Engineer: The target is the signal transduction protein PmrD domain-containing protein from Citrobacter.

Target sequence: MEWHVKKSCCLKKTGKIYIVICDSGGSLKMLAEAQTSERVNVGDLLSPLKDALYCINLDTSRVIKIIDARQYHCDDWQRLLHLSEGK

Starting nanobody: EVQLVESGGGLVQAGGSLRLSCAASGFPVRDYVMGWYRQAPGKQRVVVASINVNGKTNYPDSVKGRFTISRDNAKNTVYLQMNSLKPEDTAVYYCAKTLPFDPNSPSHWGQGTQVTVSS

Computed backbone of the complex, before any changes:
Amino acid sequence: MEWHVKKSCCLKKTGKIYIVICDSGGSLKMLAEAQTSERVNVGDLLSPLKDALYCINLDTSRVIKIIDARQYHCDDWQRLLHLSEGK
Amino acid sequence: EVQLVESGGGLVQAGGSLRLSCAASGFPVRDYVMGWYRQAPGKQRVVVASINVNGKTNYPDSVKGRFTISRDNAKNTVYLQMNSLKPEDTAVYYCAKTLPFDPNSPSHWGQGTQVTVSS
Repeated sequence: MEWHVKKSCCLKKTGKIYIVICDSGGSLKMLAEAQTSERVNVGDLLSPLKDALYCINLDTSRVIKIIDARQYHCDDWQRLLHLSEGK
Repeated sequence: EVQLVESGGGLVQAGGSLRLSCAASGFPVRDYVMGWYRQAPGKQRVVVASINVNGKTNYPDSVKGRFTISRDNAKNTVYLQMNSLKPEDTAVYYCAKTLPFDPNSPSHWGQGTQVTVSS
């Protein structure tokens, strides 16, 4: 299943990357923790490789691993944004 | 801390039914993709049921029509109803919190519950 990145942030204190992703049909919207050395931008396409690995924009050299994922809730995202601003 | 505790396994005759329970703590089951897996002796652990955040279920052909995954969000519990059991269903059954559509990459596992189906 392919995912479109709708939001992205990085928590400066922990270095953890969080993204909001939506499936192509628009029925699933998820908040995910990710691990990657790549820059993840709003509008990026995540295409499945193996297990929890995805390539970014069909580029198999740009890899992201999804560590955990849950249903998106606006309050959860607002909390992450507050933490990413270094409060 | 995330915990998953399976229960409801046991010995059952072929053709019988069992209902497995997975009590979850540390996260709400309604917000995650949940799955049931089994591992027969000498085999790899394989998915037998999954339920996504919208309640959509998925089953391999080997159990489709016999197994049903469900969840009770108020009890924070996931169930596996197993009907028309066969000796080949004998395995340790595991509950897992999984990634959205990759049931082979669960993030957390339970300890498992044994199901034995006698002929």

Analyst: All structures and outcomes here are computed predictions, plausible but unverified by measurement.

Engineer: Numbering sequentially along each chain, what does the binder replacement R30H do?

Analyst: Arg30, in CDR1, only grazes the target's Gln71. The mutant is predicted to impair binding. It cannot be placed reliably, and so faint an original contact does not explain the loss.

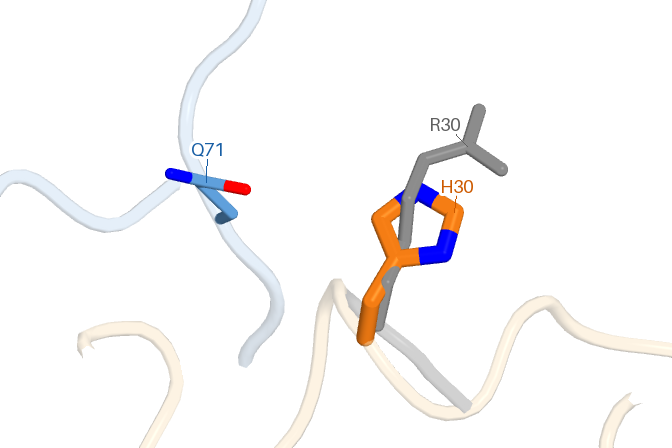
R30H overlaid on the earlier pose near Gln71, with the old side chain gray, the new one orange and target residues blue. Each close-up shows one of several predicted models, with close polar atoms joined by dashes; only those that persist from model to model count as bonds in the text.

Engineer: And D31L, next door?

Analyst: Asp31 forms a salt bridge with the target's Arg70, hydrogen-bonds to His73, and meets Gln71 through packing and a backbone hydrogen bond. The modelled interface deteriorates with leucine. Its placement is uncertain, but a hydrocarbon side chain cannot supply those polar side-chain interactions.

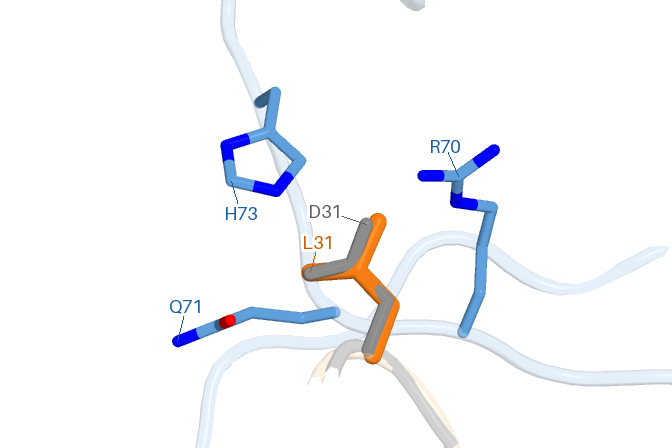
D31L overlaid on the earlier pose, with target Arg70, Gln71 and His73.

Engineer: What about N54E in CDR2?

Analyst: Asn54 hydrogen-bonds to the backbone of target Ser27 and rests against Leu28. Glutamate is predicted to destabilize the complex. No dependable pose emerges; the longer, charged side chain may be unable to keep that hydrogen bond.

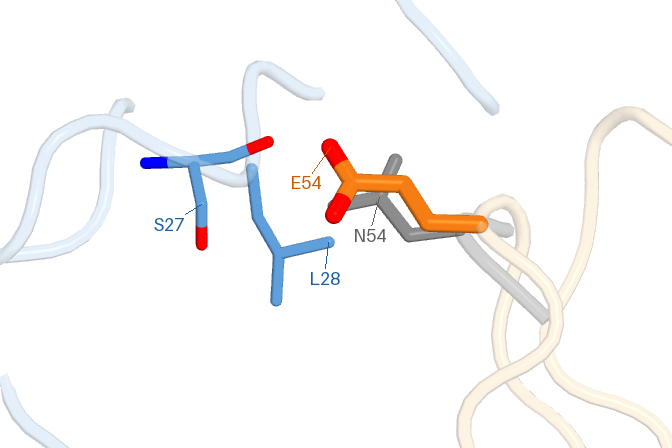
N54E overlaid on the earlier pose, with target Ser27 and Leu28.

Engineer: How do Y32Q and L99V fare together?

Analyst: Tyr32 lies against the target's Ala69 and Arg70, while Leu99, in CDR3, contacts its Ala52, Ile66 and Asp68. The pair is predicted to impair binding. The new contacts are unclear. Both side chains shrink and may lose packing, but neither can be blamed alone.

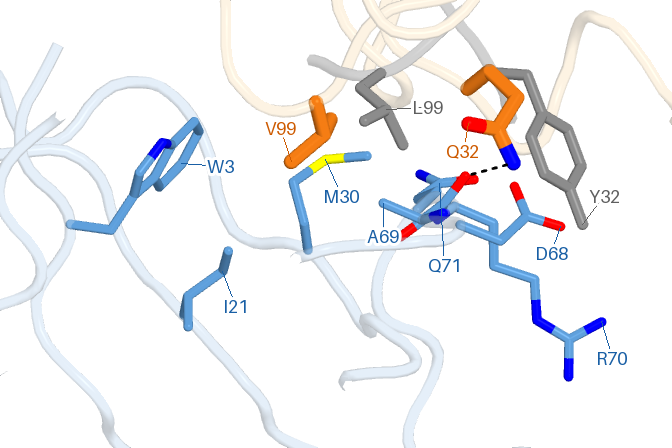
Y32Q and L99V, with target residues including Asp68, Ala69 and Arg70.

Engineer: Back in CDR2, what does N54H do?

Analyst: It again removes the asparagine that meets target Ser27 and Leu28, and the modelled interface deteriorates. The pose is unresolved. Since glutamate also does worse, this site may prefer a compact amide.

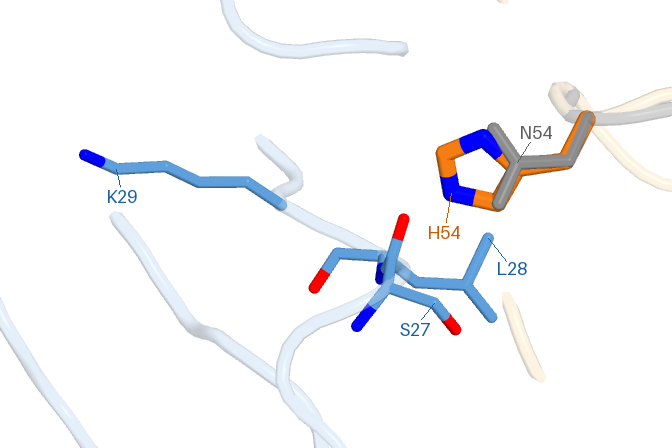
N54H overlaid on the earlier pose, with target Ser27, Leu28 and Lys29.

Engineer: And F101W in CDR3?

Analyst: Phe101 nestles against the target's Met1, Trp3 and Tyr54. Tryptophan is predicted to destabilize the complex, so the starting sequence remains the best design so far. There is no trustworthy pose, though the larger ring may simply fit poorly.

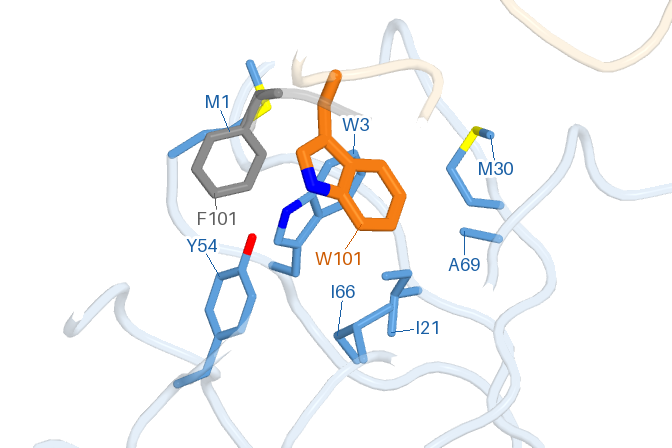
F101W, with target residues including Met1, Trp3 and Tyr54.

Engineer: What happens with P100L?

Analyst: Pro100 touches Trp3, Met30 and Ala69 on the target's strands. Leucine is predicted to improve binding and is carried forward. It keeps those partners and also reaches Ile21, Tyr54 and Ile66, probably filling this hydrophobic patch more completely. Elsewhere, binder Tyr32 and Ser105 gain hydrogen bonds to target Asp68 and the Asp51 backbone, respectively. Binder Asn54 loses its packing with Leu28, and binder Asp102 loses its packing with Asp51 and its bond to Ala52.

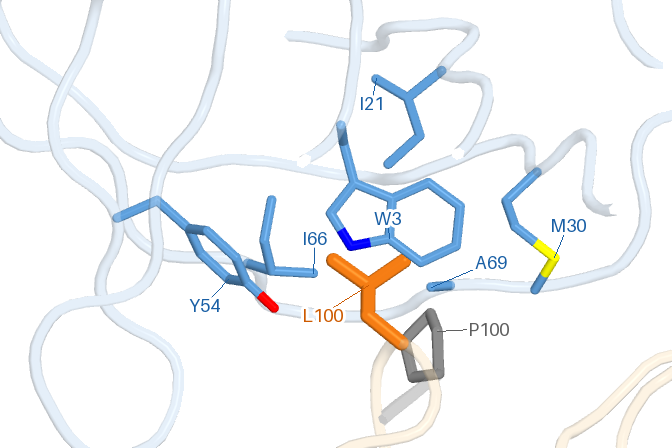
P100L, with target Trp3, Ile21, Met30, Tyr54, Ile66 and Ala69.

Engineer: On that background, what about K97E?

Analyst: Lys97, in CDR3, forms a salt bridge with target Asp68. The modelled interface deteriorates sharply. The mutant has no reliable placement, and the likely cause is that charge reversal turns attraction into repulsion.

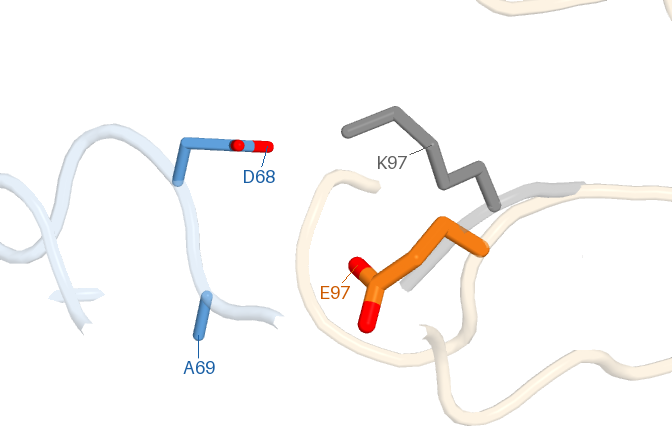
K97E overlaid on the earlier pose, with target Asp68 and Ala69.

Engineer: And L100H?

Analyst: Leu100 covers the target's hydrophobic patch around Trp3, Ile21 and Ile66. Histidine is predicted to impair binding severely. Its contacts cannot be assigned, but a polar ring probably suits this greasy surface poorly.

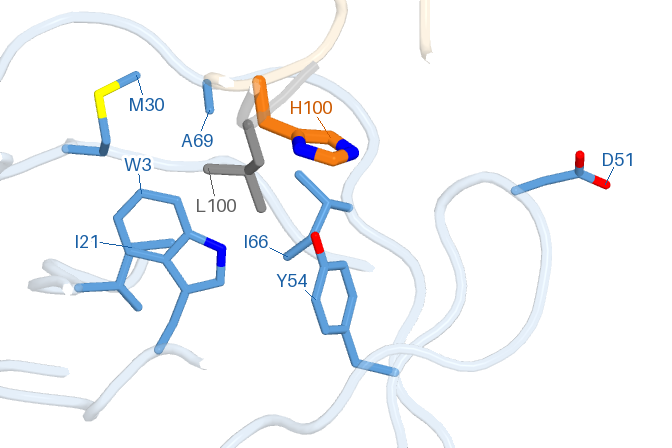
L100H, with target residues including Trp3, Ile21, Met30 and Ile66.

Engineer: What does D102H change?

Analyst: In the best design so far, Asp102 of CDR3 only brushes target Asp51. Predicted binding is essentially unchanged, so aspartate stays. Histidine lightly touches the target's Pro48 and Tyr54, and binder Ser105 loses its bond to the Asp51 backbone. Neither side chain at 102 seems to contribute much here.

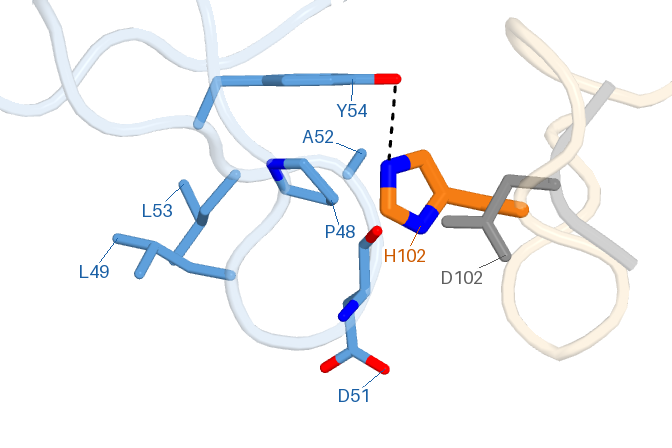
D102H, with target residues including Pro48, Asp51 and Tyr54.

Engineer: How about V33I in CDR1?

Analyst: Val33 has no consistent contact with the target. The modelled interface improves, making this mutant the best design so far. Isoleucine reaches target Met30, and its extra carbon plausibly extends the hydrophobic contact, although binder Asp31 loses its packing against Arg70.

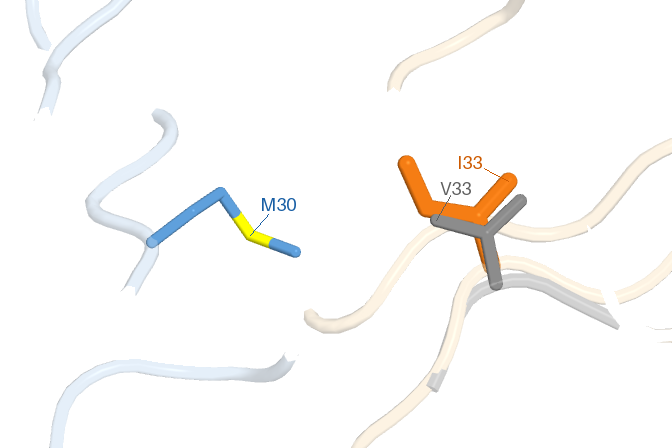
V33I, with target Met30.

Engineer: And L99W?

Analyst: Leu99 now rests against target Asp68. Tryptophan is predicted to destabilize the complex greatly. With no credible pose, the reason is tentative: the bulky ring may not fit against this target strand.

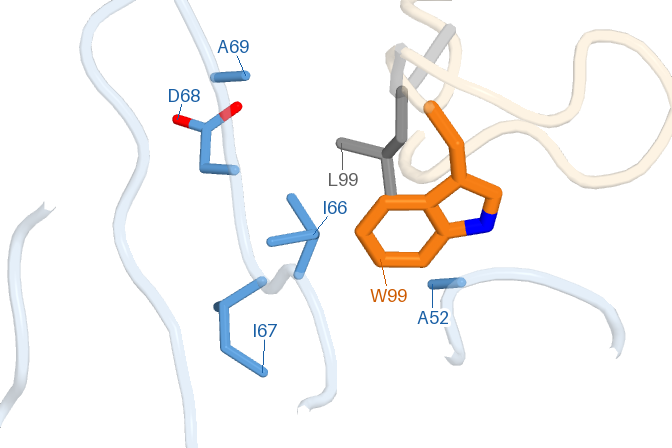
L99W, with target residues including Ala52, Ile66 and Asp68.

Engineer: What comes of D102S?

Analyst: In the best design so far, Asp102 hydrogen-bonds to the backbone of target Ala52. The modelled interface holds about level, and the replacement is not kept. Serine bonds to the backbone of target Asp51 instead, apparently an even trade.

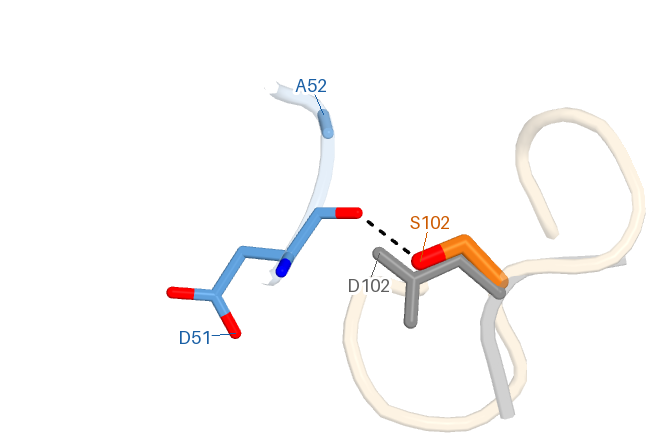
D102S, with target Asp51 and Ala52.

Engineer: What about D31Q?

Analyst: Asp31 still has its salt bridge to target Arg70 and its contacts with Gln71 and His73. Glutamine is predicted to impair binding. It keeps the backbone bond to Gln71 and hydrogen-bonds to Arg70, but loses the salt bridge, the Gln71 packing and the His73 bond. Together with D31L, this suggests that a short, negatively charged side chain matters.

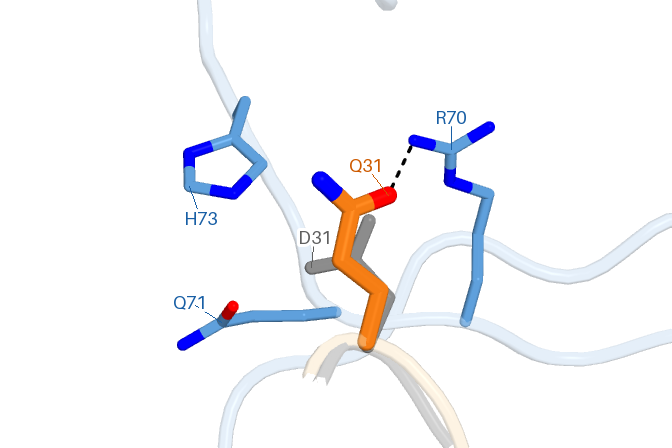
D31Q, with target Arg70, Gln71 and His73.

Engineer: And Y32N?

Analyst: Tyr32 hydrogen-bonds to target Asp68 and lies along Asp68, Ala69 and Arg70. Here the modelled interface deteriorates badly. The geometry is uncertain, but asparagine probably lacks both the ring's broad surface and the reach of its hydroxyl.

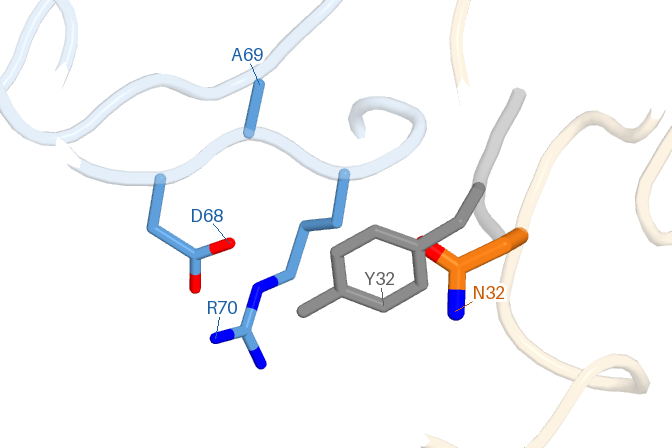
Y32N, with target Asp68, Ala69 and Arg70.

Engineer: What do T98K and N104R do together?

Analyst: Neither Thr98 nor Asn104, both in CDR3, touches the target consistently. The pair is predicted to stabilize the complex, and both are carried forward. Lys98 grazes target Ala69 and Arg104 grazes Asp51, while binder Leu100 loses contact with Met30. Added positive charge may complement the target's Asp51 and Asp68, but these light contacts explain little, and the credit cannot be divided.

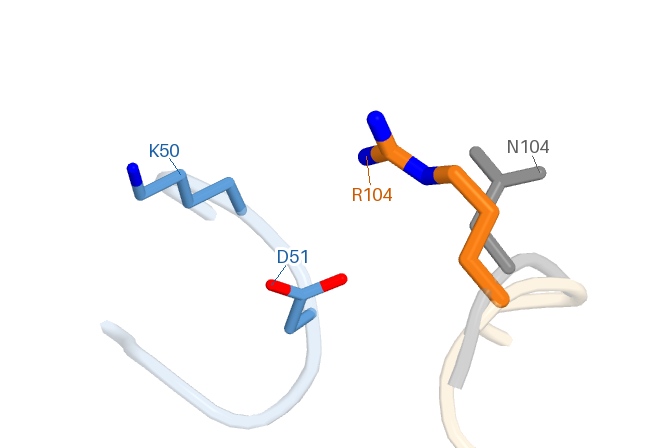
N104R, with target Lys50 and Asp51.

Engineer: How does L100G fare?

Analyst: Leu100 contacts the target's Trp3, Ile21, Tyr54, Ile66 and Ala69. Glycine is predicted to impair binding heavily. It only skims Ile66, and binder Ile33 and Phe101 lose target Met30 and Met1, respectively. New packing by binder Asn54 and Leu99 apparently cannot make up for the vacated patch.

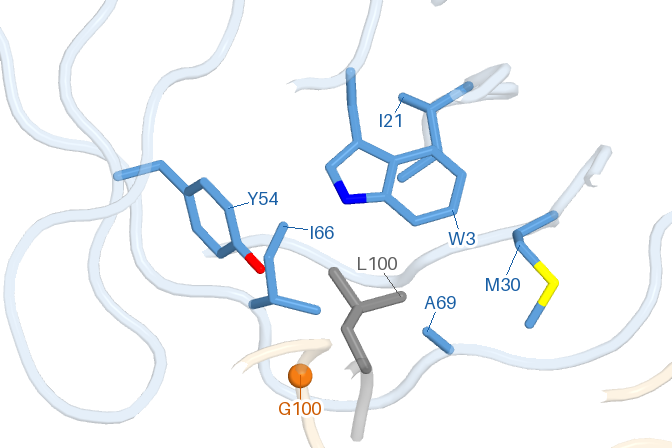
L100G, with target Trp3, Ile21, Met30, Tyr54, Ile66 and Ala69.

Engineer: And R104Y?

Analyst: Arg104 makes glancing contact with target Asp51. With tyrosine the modelled interface deteriorates, so arginine stays. Tyrosine touches Asp51 just as lightly, so contacts do not explain the difference; lost attraction to the aspartate might.

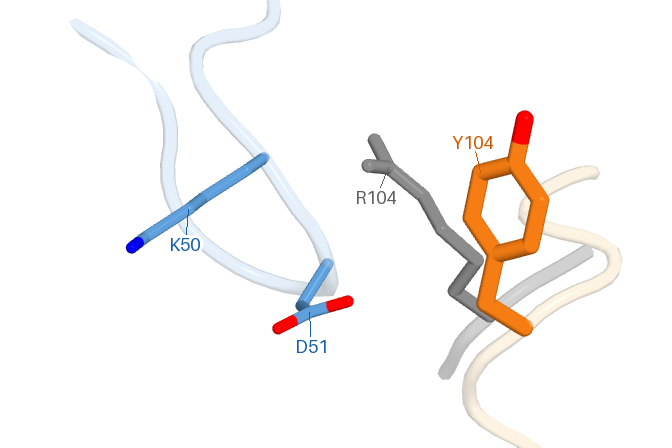
R104Y, with target Lys50 and Asp51.

Engineer: What does P103A do?

Analyst: Pro103, in CDR3, has no regular partner on the target. Alanine is predicted to improve binding and is kept. It only brushes target Asp51 and Tyr54, but binder Leu100 regains Met30, and binder Asp102 now packs against target Met1 and bonds to its backbone. Removing proline's constraint may let the loop settle more favorably.

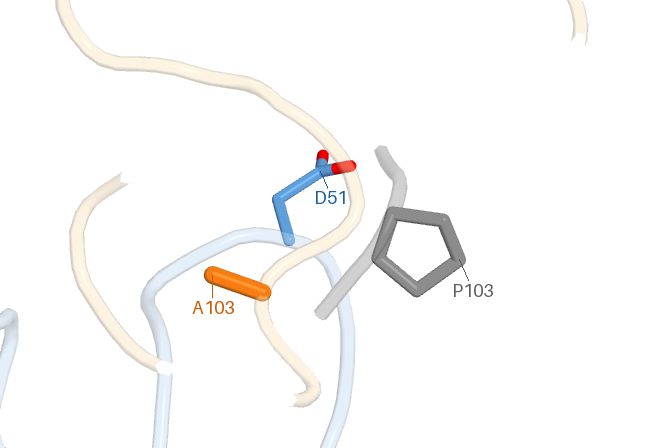
P103A near target Asp51, with the old binder overlaid on the new pose.

Engineer: Which design is best overall?

Analyst: The one carrying V33I, T98K, P100L, P103A and N104R: EVQLVESGGGLVQAGGSLRLSCAASGFPVRDYIMGWYRQAPGKQRVVVASINVNGKTNYPDSVKGRFTISRDNAKNTVYLQMNSLKPEDTAVYYCAKKLLFDARSPSHWGQGTQVTVSS

It is predicted to bind far better than the start, with moderate confidence in the modelled interface.

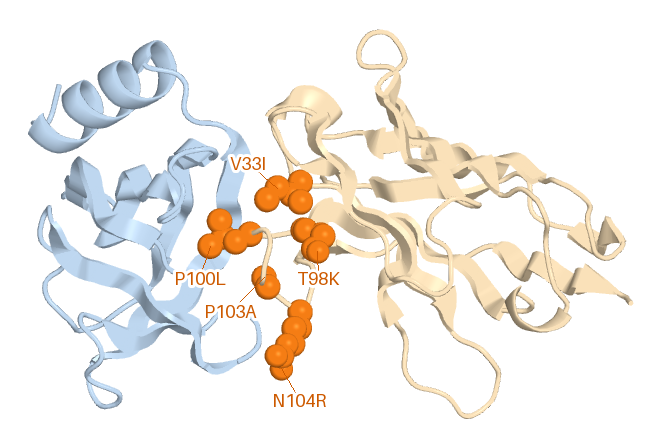
The final complex, with the target pale blue, the binder pale orange and side chains that differ from the start as orange spheres.

Engineer: So what does this target want from a binder?

Analyst: The predictions favor leucine at binder position 100, covering the target's Trp3, Ile21, Met30, Tyr54, Ile66 and Ala69, with isoleucine at 33 adding contact to Met30. Around that hydrophobic center, they favor Lys97 and Tyr32 as partners for target Asp68, Asp31 beside target Arg70 and His73, and Asn54 against the target's Ser27 backbone. Arginine is preferred to histidine at 30, alanine to proline at 103, and Lys98 with Arg104 helps as a pair. Position 102 tolerates histidine or serine, at least before P103A.

The largest predicted penalties come from reversing the charge at 97, putting glycine or histidine at 100, shortening Tyr32 to asparagine, or placing tryptophan at 99. Tryptophan at 101 and neutral replacements at 31 are also disfavored.